Fitting a nanobody to a phage connector helix

A proline sits partway along a helix of the target, a phage head-tail connector protein from Bacillaceae. Its ring offers a small nonpolar surface, with valines and leucines close by and acidic side chains farther along. The binder is a 116-residue nanobody, numbered sequentially rather than by an antibody scheme. Every structure here, and every gain, loss or tie in binding, is a computational estimate and not a measurement.

Target sequence: MALVEDVATIGQIDKLKYAEYLSVMVPLLLEFAEDKCNNKFDGVDENGNLEPPTGVKVFIAESIKHNLSAQGITSRSMGSVSYSYDTDLPEKIVKHLKPYKKLRW

Starting nanobody: EVQLQASGGGLVQAGGSLRLSCAASRSVSDFSRTGWYRQAPGKQRELVASIYRNGITDYPDSVKGRFAISRDNAENTVYLQMNSLKPEDTAVYYCNTLERGKGVFWGQGTQVTVSS

Predicted starting complex, target first:
Amino acid sequence: MALVEDVATIGQIDKLKYAEYLSVMVPLLLEFAEDKCNNKFDGVDENGNLEPPTGVKVFIAESIKHNLSAQGITSRSMGSVSYSYDTDLPEKIVKHLKPYKKLRW
Amino acid sequence: EVQLQASGGGLVQAGGSLRLSCAASRSVSDFSRTGWYRQAPGKQRELVASIYRNGITDYPDSVKGRFAISRDNAENTVYLQMNSLKPEDTAVYYCNTLERGKGVFWGQGTQVTVSS
């Protein structure tokens, strides 16, 4: 859970209140960042914990803050539940990914 | 849409072991992340294990060293091996999958009861 902890710290997000939401959305946004950048962020720290670049963590944190401010997000049922998120993100957030984009044609 | 079924729960004495299974209707190797969660009565559902597409695993301190997540691509199944079980581990256990562009899908839960 080291990545989730880092993102919550960066974004000043209440990790107790949003524990489940973070556990779902942090991985989702990491994958979105990988796709946007045509890059893989599968590096690890000395303890083997997933450790993407700091700018990617900032992107994830700011994206989560943006989504939370726009709407209440979370539903739960005894069956399958899909989380939906809108990734129409402001340029000021998306720009954090620019250093990590890899060339694609 | 993926369908998930968690199974393998039951009654076990403290110190015992159980292995939970999360069977998926599609290949588990294509999910960006699969997680095991638990919910005890009156508590929030909490994550207890994750496995990412690249094979990296993660656990909260409360279960680290006792729980191990793994996947079997041939069986389309993700497992949670639970050792040194404590009464505090009593909960309904759920699995979920994370699939890019489609979101998260939850399975039905399986009850684990650890007696003292």

In the starting model, the binder's Arg33, Tyr52 and Leu98, one from each CDR loop, surround that proline, Pro27. Binder Arg53 and Arg100 form salt bridges with the target's Glu31, and framework residues Tyr37 and Arg45 meet its Ser23 and Glu20. All mutations are in the nanobody, and each variant is built on, and compared with, the best design so far.

I56V+D58S is predicted to impair binding severely. In CDR2, Ile56 rests against the target's Val44, while Asp58 touches target Met1 and hydrogen-bonds to the backbone of Ala2. Both replacements are shorter and may not reach, but the variant has no reliable docked structure to check.

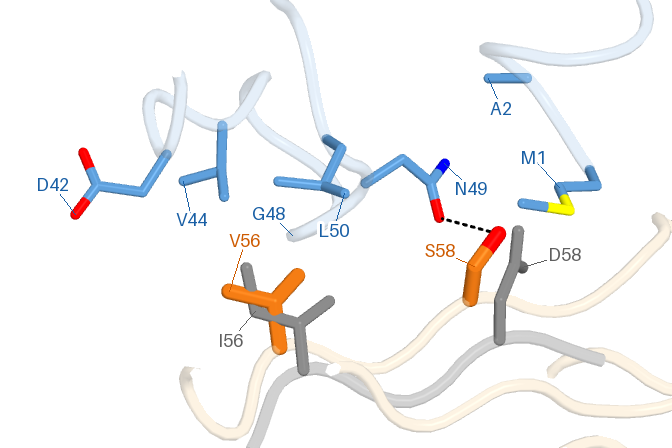
I56V+D58S near target Met1, Ala2 and Val44, with old side chains in gray, new ones in orange and target residues in blue. These views use one predicted model apiece and draw its polar contacts as dashes; the text follows the consensus of the predictions, so the two can differ.

With S50R+N54T, predicted binding is much weaker. These CDR2 positions hardly meet the target: Ser50 grazes its Met1, and Asn54 its Asp42 and Leu50. Arginine could crowd the interface, or threonine disturb the loop, but the model cannot place the variant with confidence.

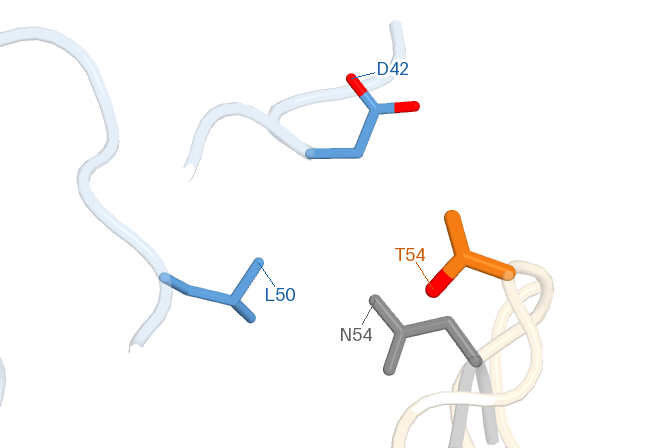
N54T beside target Asp42 and Leu50.

L98I comes out ahead in the prediction and becomes the best design so far. In CDR3, isoleucine lies against the target's Pro27 and Leu28, just as leucine does. The contacts do not explain the gain, though branching nearer the backbone may fit this nonpolar patch better.

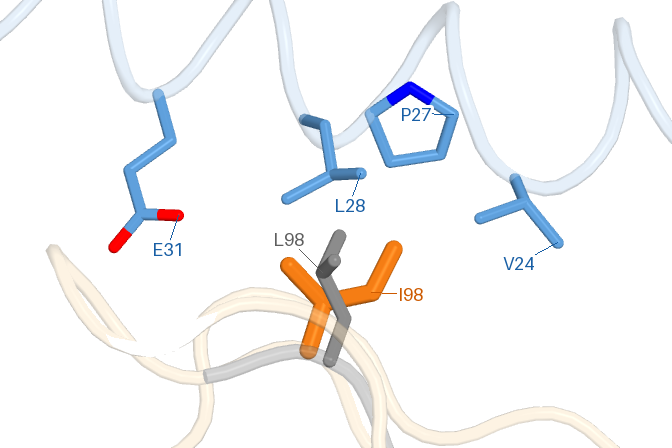
L98I with target Val24, Pro27, Leu28 and Glu31.

Predicted affinity rises with R53Y, which is also kept. In the design carrying Ile98, CDR2's Arg53 no longer makes its salt bridge and only brushes the target's Glu34. Tyrosine hydrogen-bonds to that glutamate and leans on target Lys40, while binder Ser32 gains packing against Glu31. A rigid ring with a polar tip seems to use this spot better than a flexible cation.

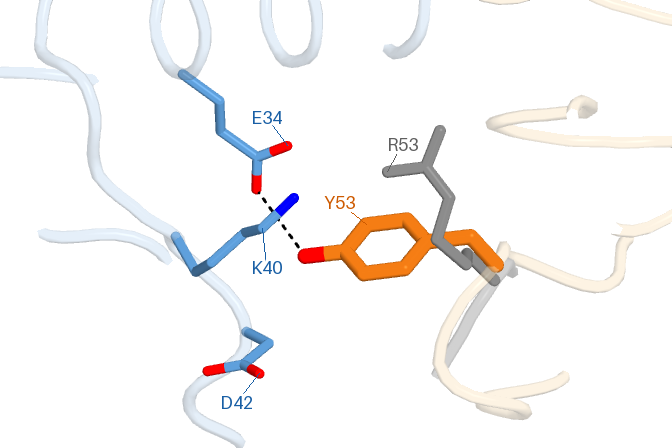
R53Y with target Glu34, Lys40 and Asp42.

R33M lowers predicted affinity. Methionine keeps this CDR1 position against the target's Pro27, but cannot make arginine's hydrogen bond to the Ser23 backbone. Binder Arg100 picks up a salt bridge with target Glu34, which apparently does not compensate in this setting, so Arg33 stays.

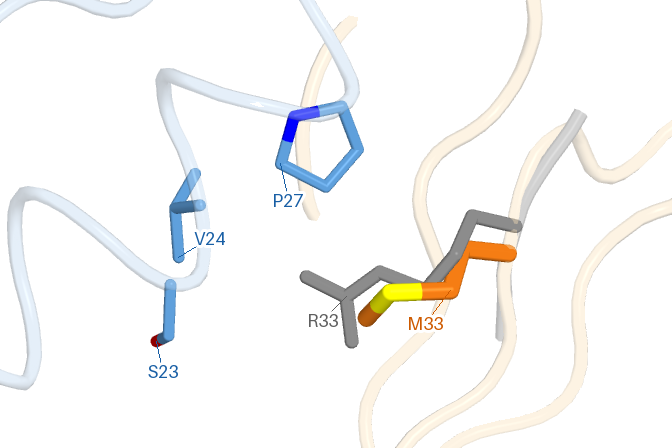
R33M with target Ser23, Val24 and Pro27.

D58Y+Y59H+R100V falls far behind in the prediction. Beforehand, Asp58 contacts the target's Met1, neighboring Tyr59 just skims it, and Arg100 in CDR3 lies against target Glu31. Removing a positive charge beside an acidic stretch could be costly, but three changes and no dependable complex leave the cause open.

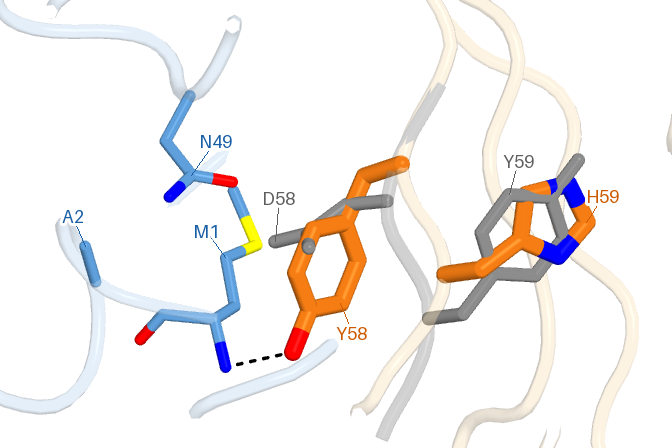
D58Y+Y59H near target Met1, Ala2 and Asn49.

For R33Q+I98F, predicted affinity decreases sharply. Both original side chains touch the target's Pro27, with Arg33 also bonding to its Ser23 backbone and Ile98 covering its Leu28. Glutamine has less reach and phenylalanine more bulk, so either might spoil the fit. No convincing binding mode emerges.

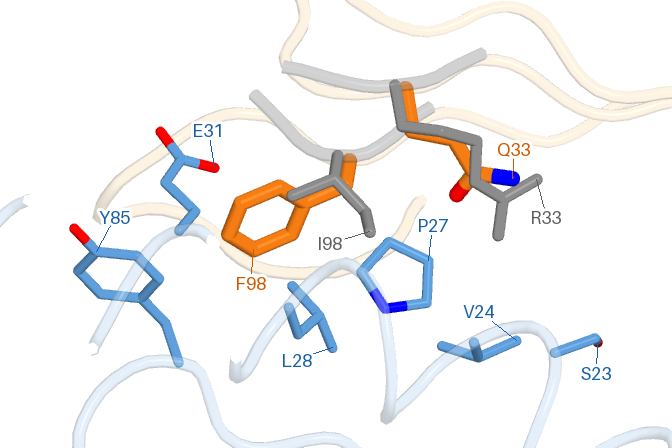
R33Q+I98F around target Ser23, Pro27 and Leu28.

S32A+D58Q is predicted to improve binding, and both mutations are carried forward. Alanine in CDR1 touches the target's Glu31 as serine did. Gln58 gives up aspartate's contact with target Met1 and finds no steady partner, and binder Leu47 loses Met1 too. Meanwhile, binder Tyr37 gains target Val24, and binder Val104 gains target Tyr85. That packing may help, as might shedding a negative charge near an acidic target, but neither mutation can be credited alone.

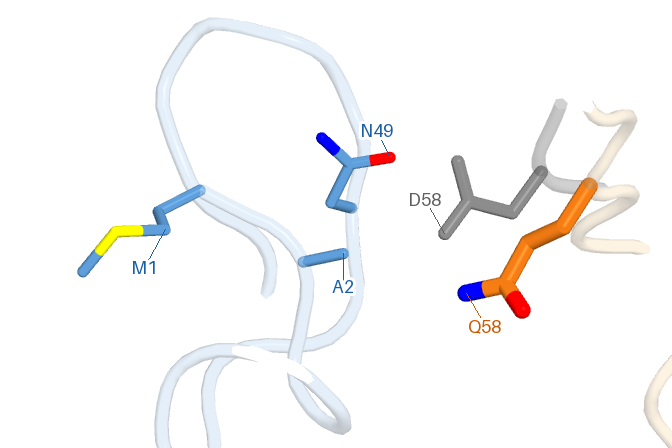
D58Q near target Met1, Ala2 and Asn49.

Predicted binding is weaker with R33N+I56Q. The nanobody shifts, and its Tyr53 gains packing against the target's Glu34. Asn33 still touches target Pro27 but lacks the bond to Ser23, while Gln56 takes over isoleucine's current contact with target Leu50. Polar amides may be poor partners for these two nonpolar residues.

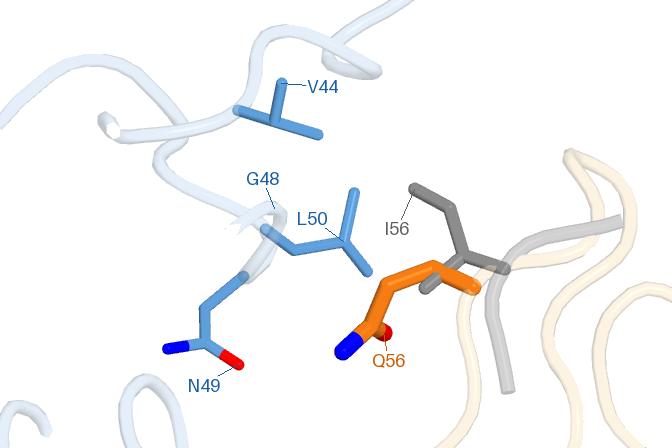
I56Q with target Val44, Gly48, Asn49 and Leu50.

R33W+N96Q+G103L brings a steep fall in predicted affinity. It replaces Arg33, which sits on the target's Pro27, and two CDR3 residues that only graze the helix, Asn96 at Val24 and Gly103 at Leu28. All three grow, so crowding is plausible, though the variant's placement is too uncertain to tell.

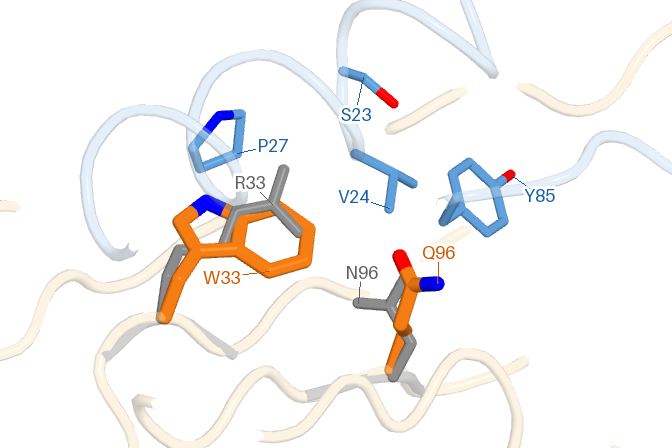
R33W+N96Q near target Ser23, Val24, Pro27 and Tyr85, with the variant overlaid on the earlier design's pose.

With A32S+R33M+I56F, predicted affinity increases, making this the best design so far. The restored Ser32 hydrogen-bonds to the target's Glu31 and touches its Leu28. Met33 gives up the Ser23 bond but spans target Val24 and Pro27, and Phe56 reaches target Val44 as well as Leu50.

The nanobody also shifts. Its Tyr53 now lies across target Leu30 and Glu31 and bonds to the Glu31 backbone, while its Tyr37 loses packing on Ser23 and Val24, and its Arg45 on Glu20. R33M alone was unfavorable in an earlier design, so methionine's value seems to depend on its surroundings, and the gain belongs to the combination.

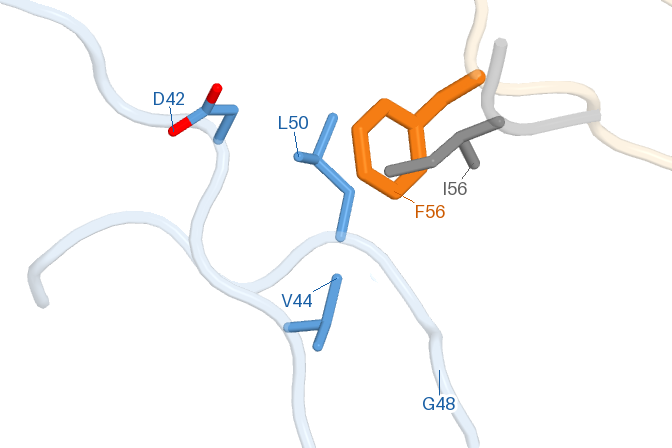
I56F with target Asp42, Val44, Gly48 and Leu50.

Y53N is predicted to impair binding. Tyr53 covers the target's Leu30, Glu31 and Glu34 and makes two hydrogen bonds, whereas asparagine scarcely reaches Glu31. Being able to hydrogen-bond is apparently of little use without the ring's length and surface.

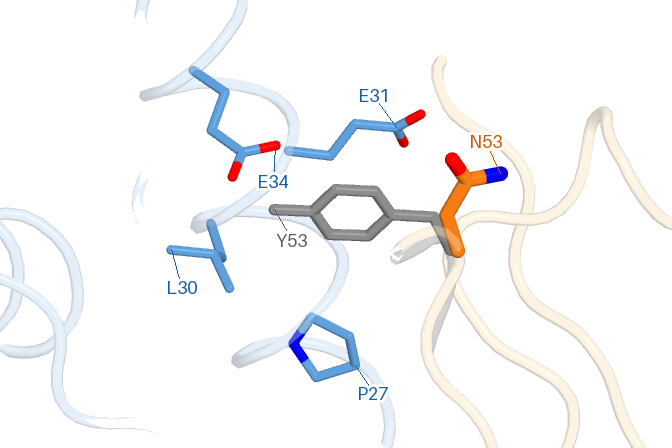
Y53N with target Pro27, Leu30, Glu31 and Glu34.

Y53R+F56I+V104Y makes predicted binding far weaker. Arg53 trades tyrosine's broad packing and hydrogen bonds for salt bridges to the target's Glu31, Glu34 and Asp35, and binder Tyr52 picks up target Leu30. Ile56 keeps target Leu50 but loses Val44. In CDR3, Tyr104 leaves valine's partner, target Tyr85, to touch Val24 and Tyr83 and bond with Glu20. The blame cannot be divided, but the new salt bridges do not rescue the variant, perhaps because exposed charges are already well satisfied by water.

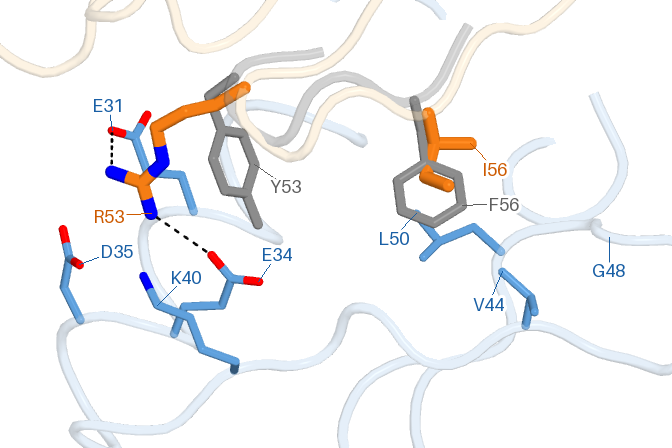
Y53R+F56I with target Glu31, Glu34, Asp35, Val44 and Leu50.

M33L+Y53M+I98F also lands well behind in the prediction. It alters Met33 over the target's Val24 and Pro27, removes Tyr53's ring and hydroxyl, and enlarges Ile98, which by now nestles against target Val24, Leu28 and Tyr85. The replacements are all hydrophobic, yet no credible complex results, suggesting that nonpolar character alone is not enough.

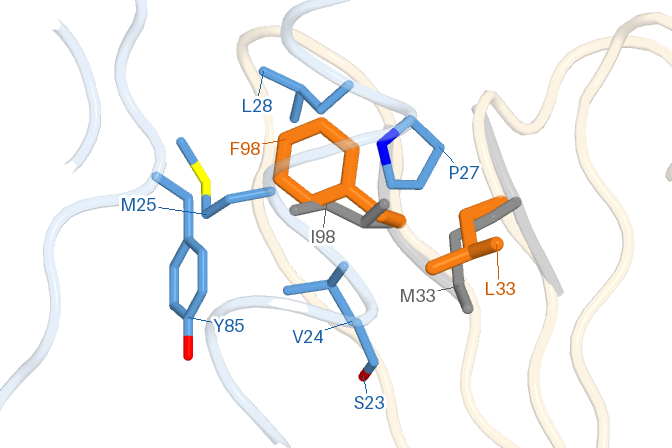
M33L+I98F near target Val24, Pro27, Leu28 and Tyr85, with the variant overlaid on the earlier design's pose.

Predicted affinity drops a long way with M33Y. Tyrosine keeps the target's Pro27 but loses Val24. Binder Val104 gains target Tyr83, but Ser32 loses target Leu28, Tyr53 its bond to the Glu31 backbone, and Ile98 its contact with Tyr85. Losses in all three CDRs suggest that a stiff ring here unseats its neighbors.

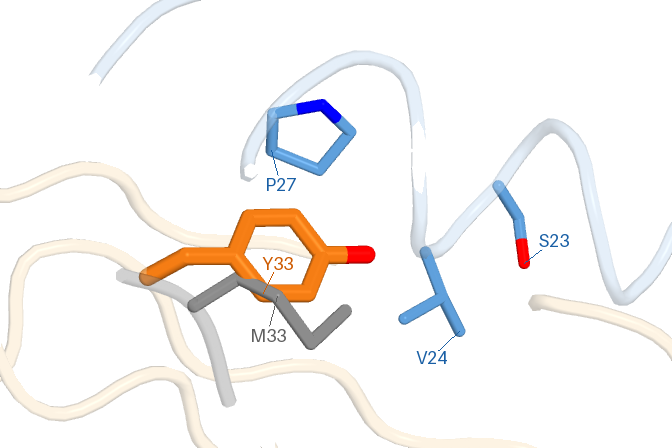
M33Y with target Ser23, Val24 and Pro27.

Y52M is predicted to impair binding greatly. In CDR2, methionine touches the same target residues as tyrosine, Pro27 and Leu50. The losses appear nearby, as the binder's Ser32, Met33 and Tyr53 part from target Leu28, Val24 and Leu30, respectively. The flat ring may brace the interface in a way a flexible chain cannot.

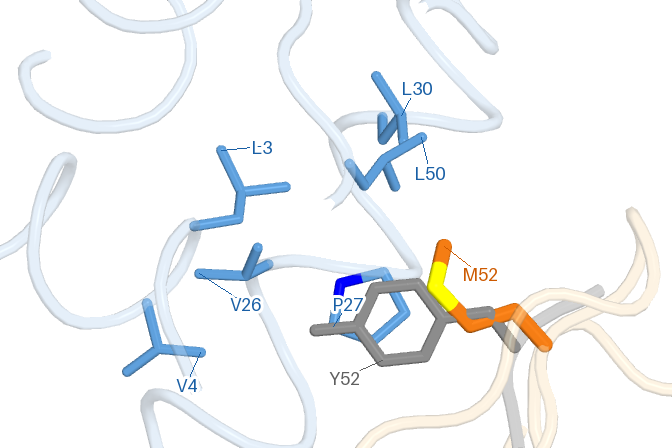
Y52M with target Val26, Pro27, Leu30 and Leu50.

Under Y53K+F56M, predicted binding is weaker. Lys53 forms a salt bridge with the target's Glu31 but abandons Leu30 and Glu34, and Met56 holds target Leu50 without Val44. Binder Tyr37 and Tyr52 gain packing on target Ser23 and Leu30, respectively, apparently too little to offset the loss of two aromatic rings.

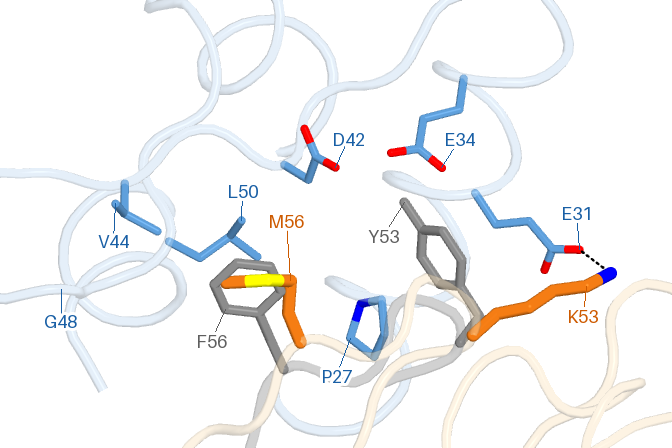
Y53K+F56M with target Glu31, Glu34, Val44 and Leu50.

The best design overall is therefore the one produced by A32S+R33M+I56F, which differs from the start by R33M+R53Y+I56F+D58Q+L98I. Its interface is modelled with confidence, and its predicted binding is much stronger than that of the starting nanobody.

Final nanobody: EVQLQASGGGLVQAGGSLRLSCAASRSVSDFSMTGWYRQAPGKQRELVASIYYNGFTQYPDSVKGRFAISRDNAENTVYLQMNSLKPEDTAVYYCNTIERGKGVFWGQGTQVTVSS

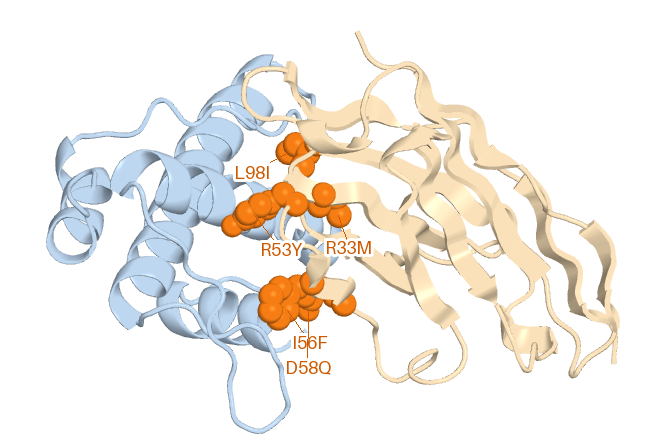
The final complex, with the target in pale blue, the binder in pale orange and side chains that differ from the start as orange spheres.

For this target, the predictions favor close packing around its Pro27. That means an aromatic ring at binder position 52, and isoleucine at 98 against target Val24, Leu28 and Tyr85. At 33 they favor a long, flexible side chain: arginine in the earlier setting, or methionine alongside Ser32 and Phe56, the latter spanning target Val44 and Leu50. At 53 they favor tyrosine, which both covers the helix and hydrogen-bonds to it. The favored design also keeps polar links from binder Ser32, Tyr37, Arg45 and Arg100 to target Glu31, Ser23, Glu20 and Asp35, respectively, while position 58 tolerates losing its contact.

The predictions disfavor a bulky ring at 33, methionine at 52 and a short amide at 53. Phenylalanine at 98, and arginine or lysine in place of Tyr53, also look best avoided, although the evidence for phenylalanine and lysine comes only from combined mutations. Even beside this acidic helix, the models prefer a well-fitted ring at 53 to an extra positive charge.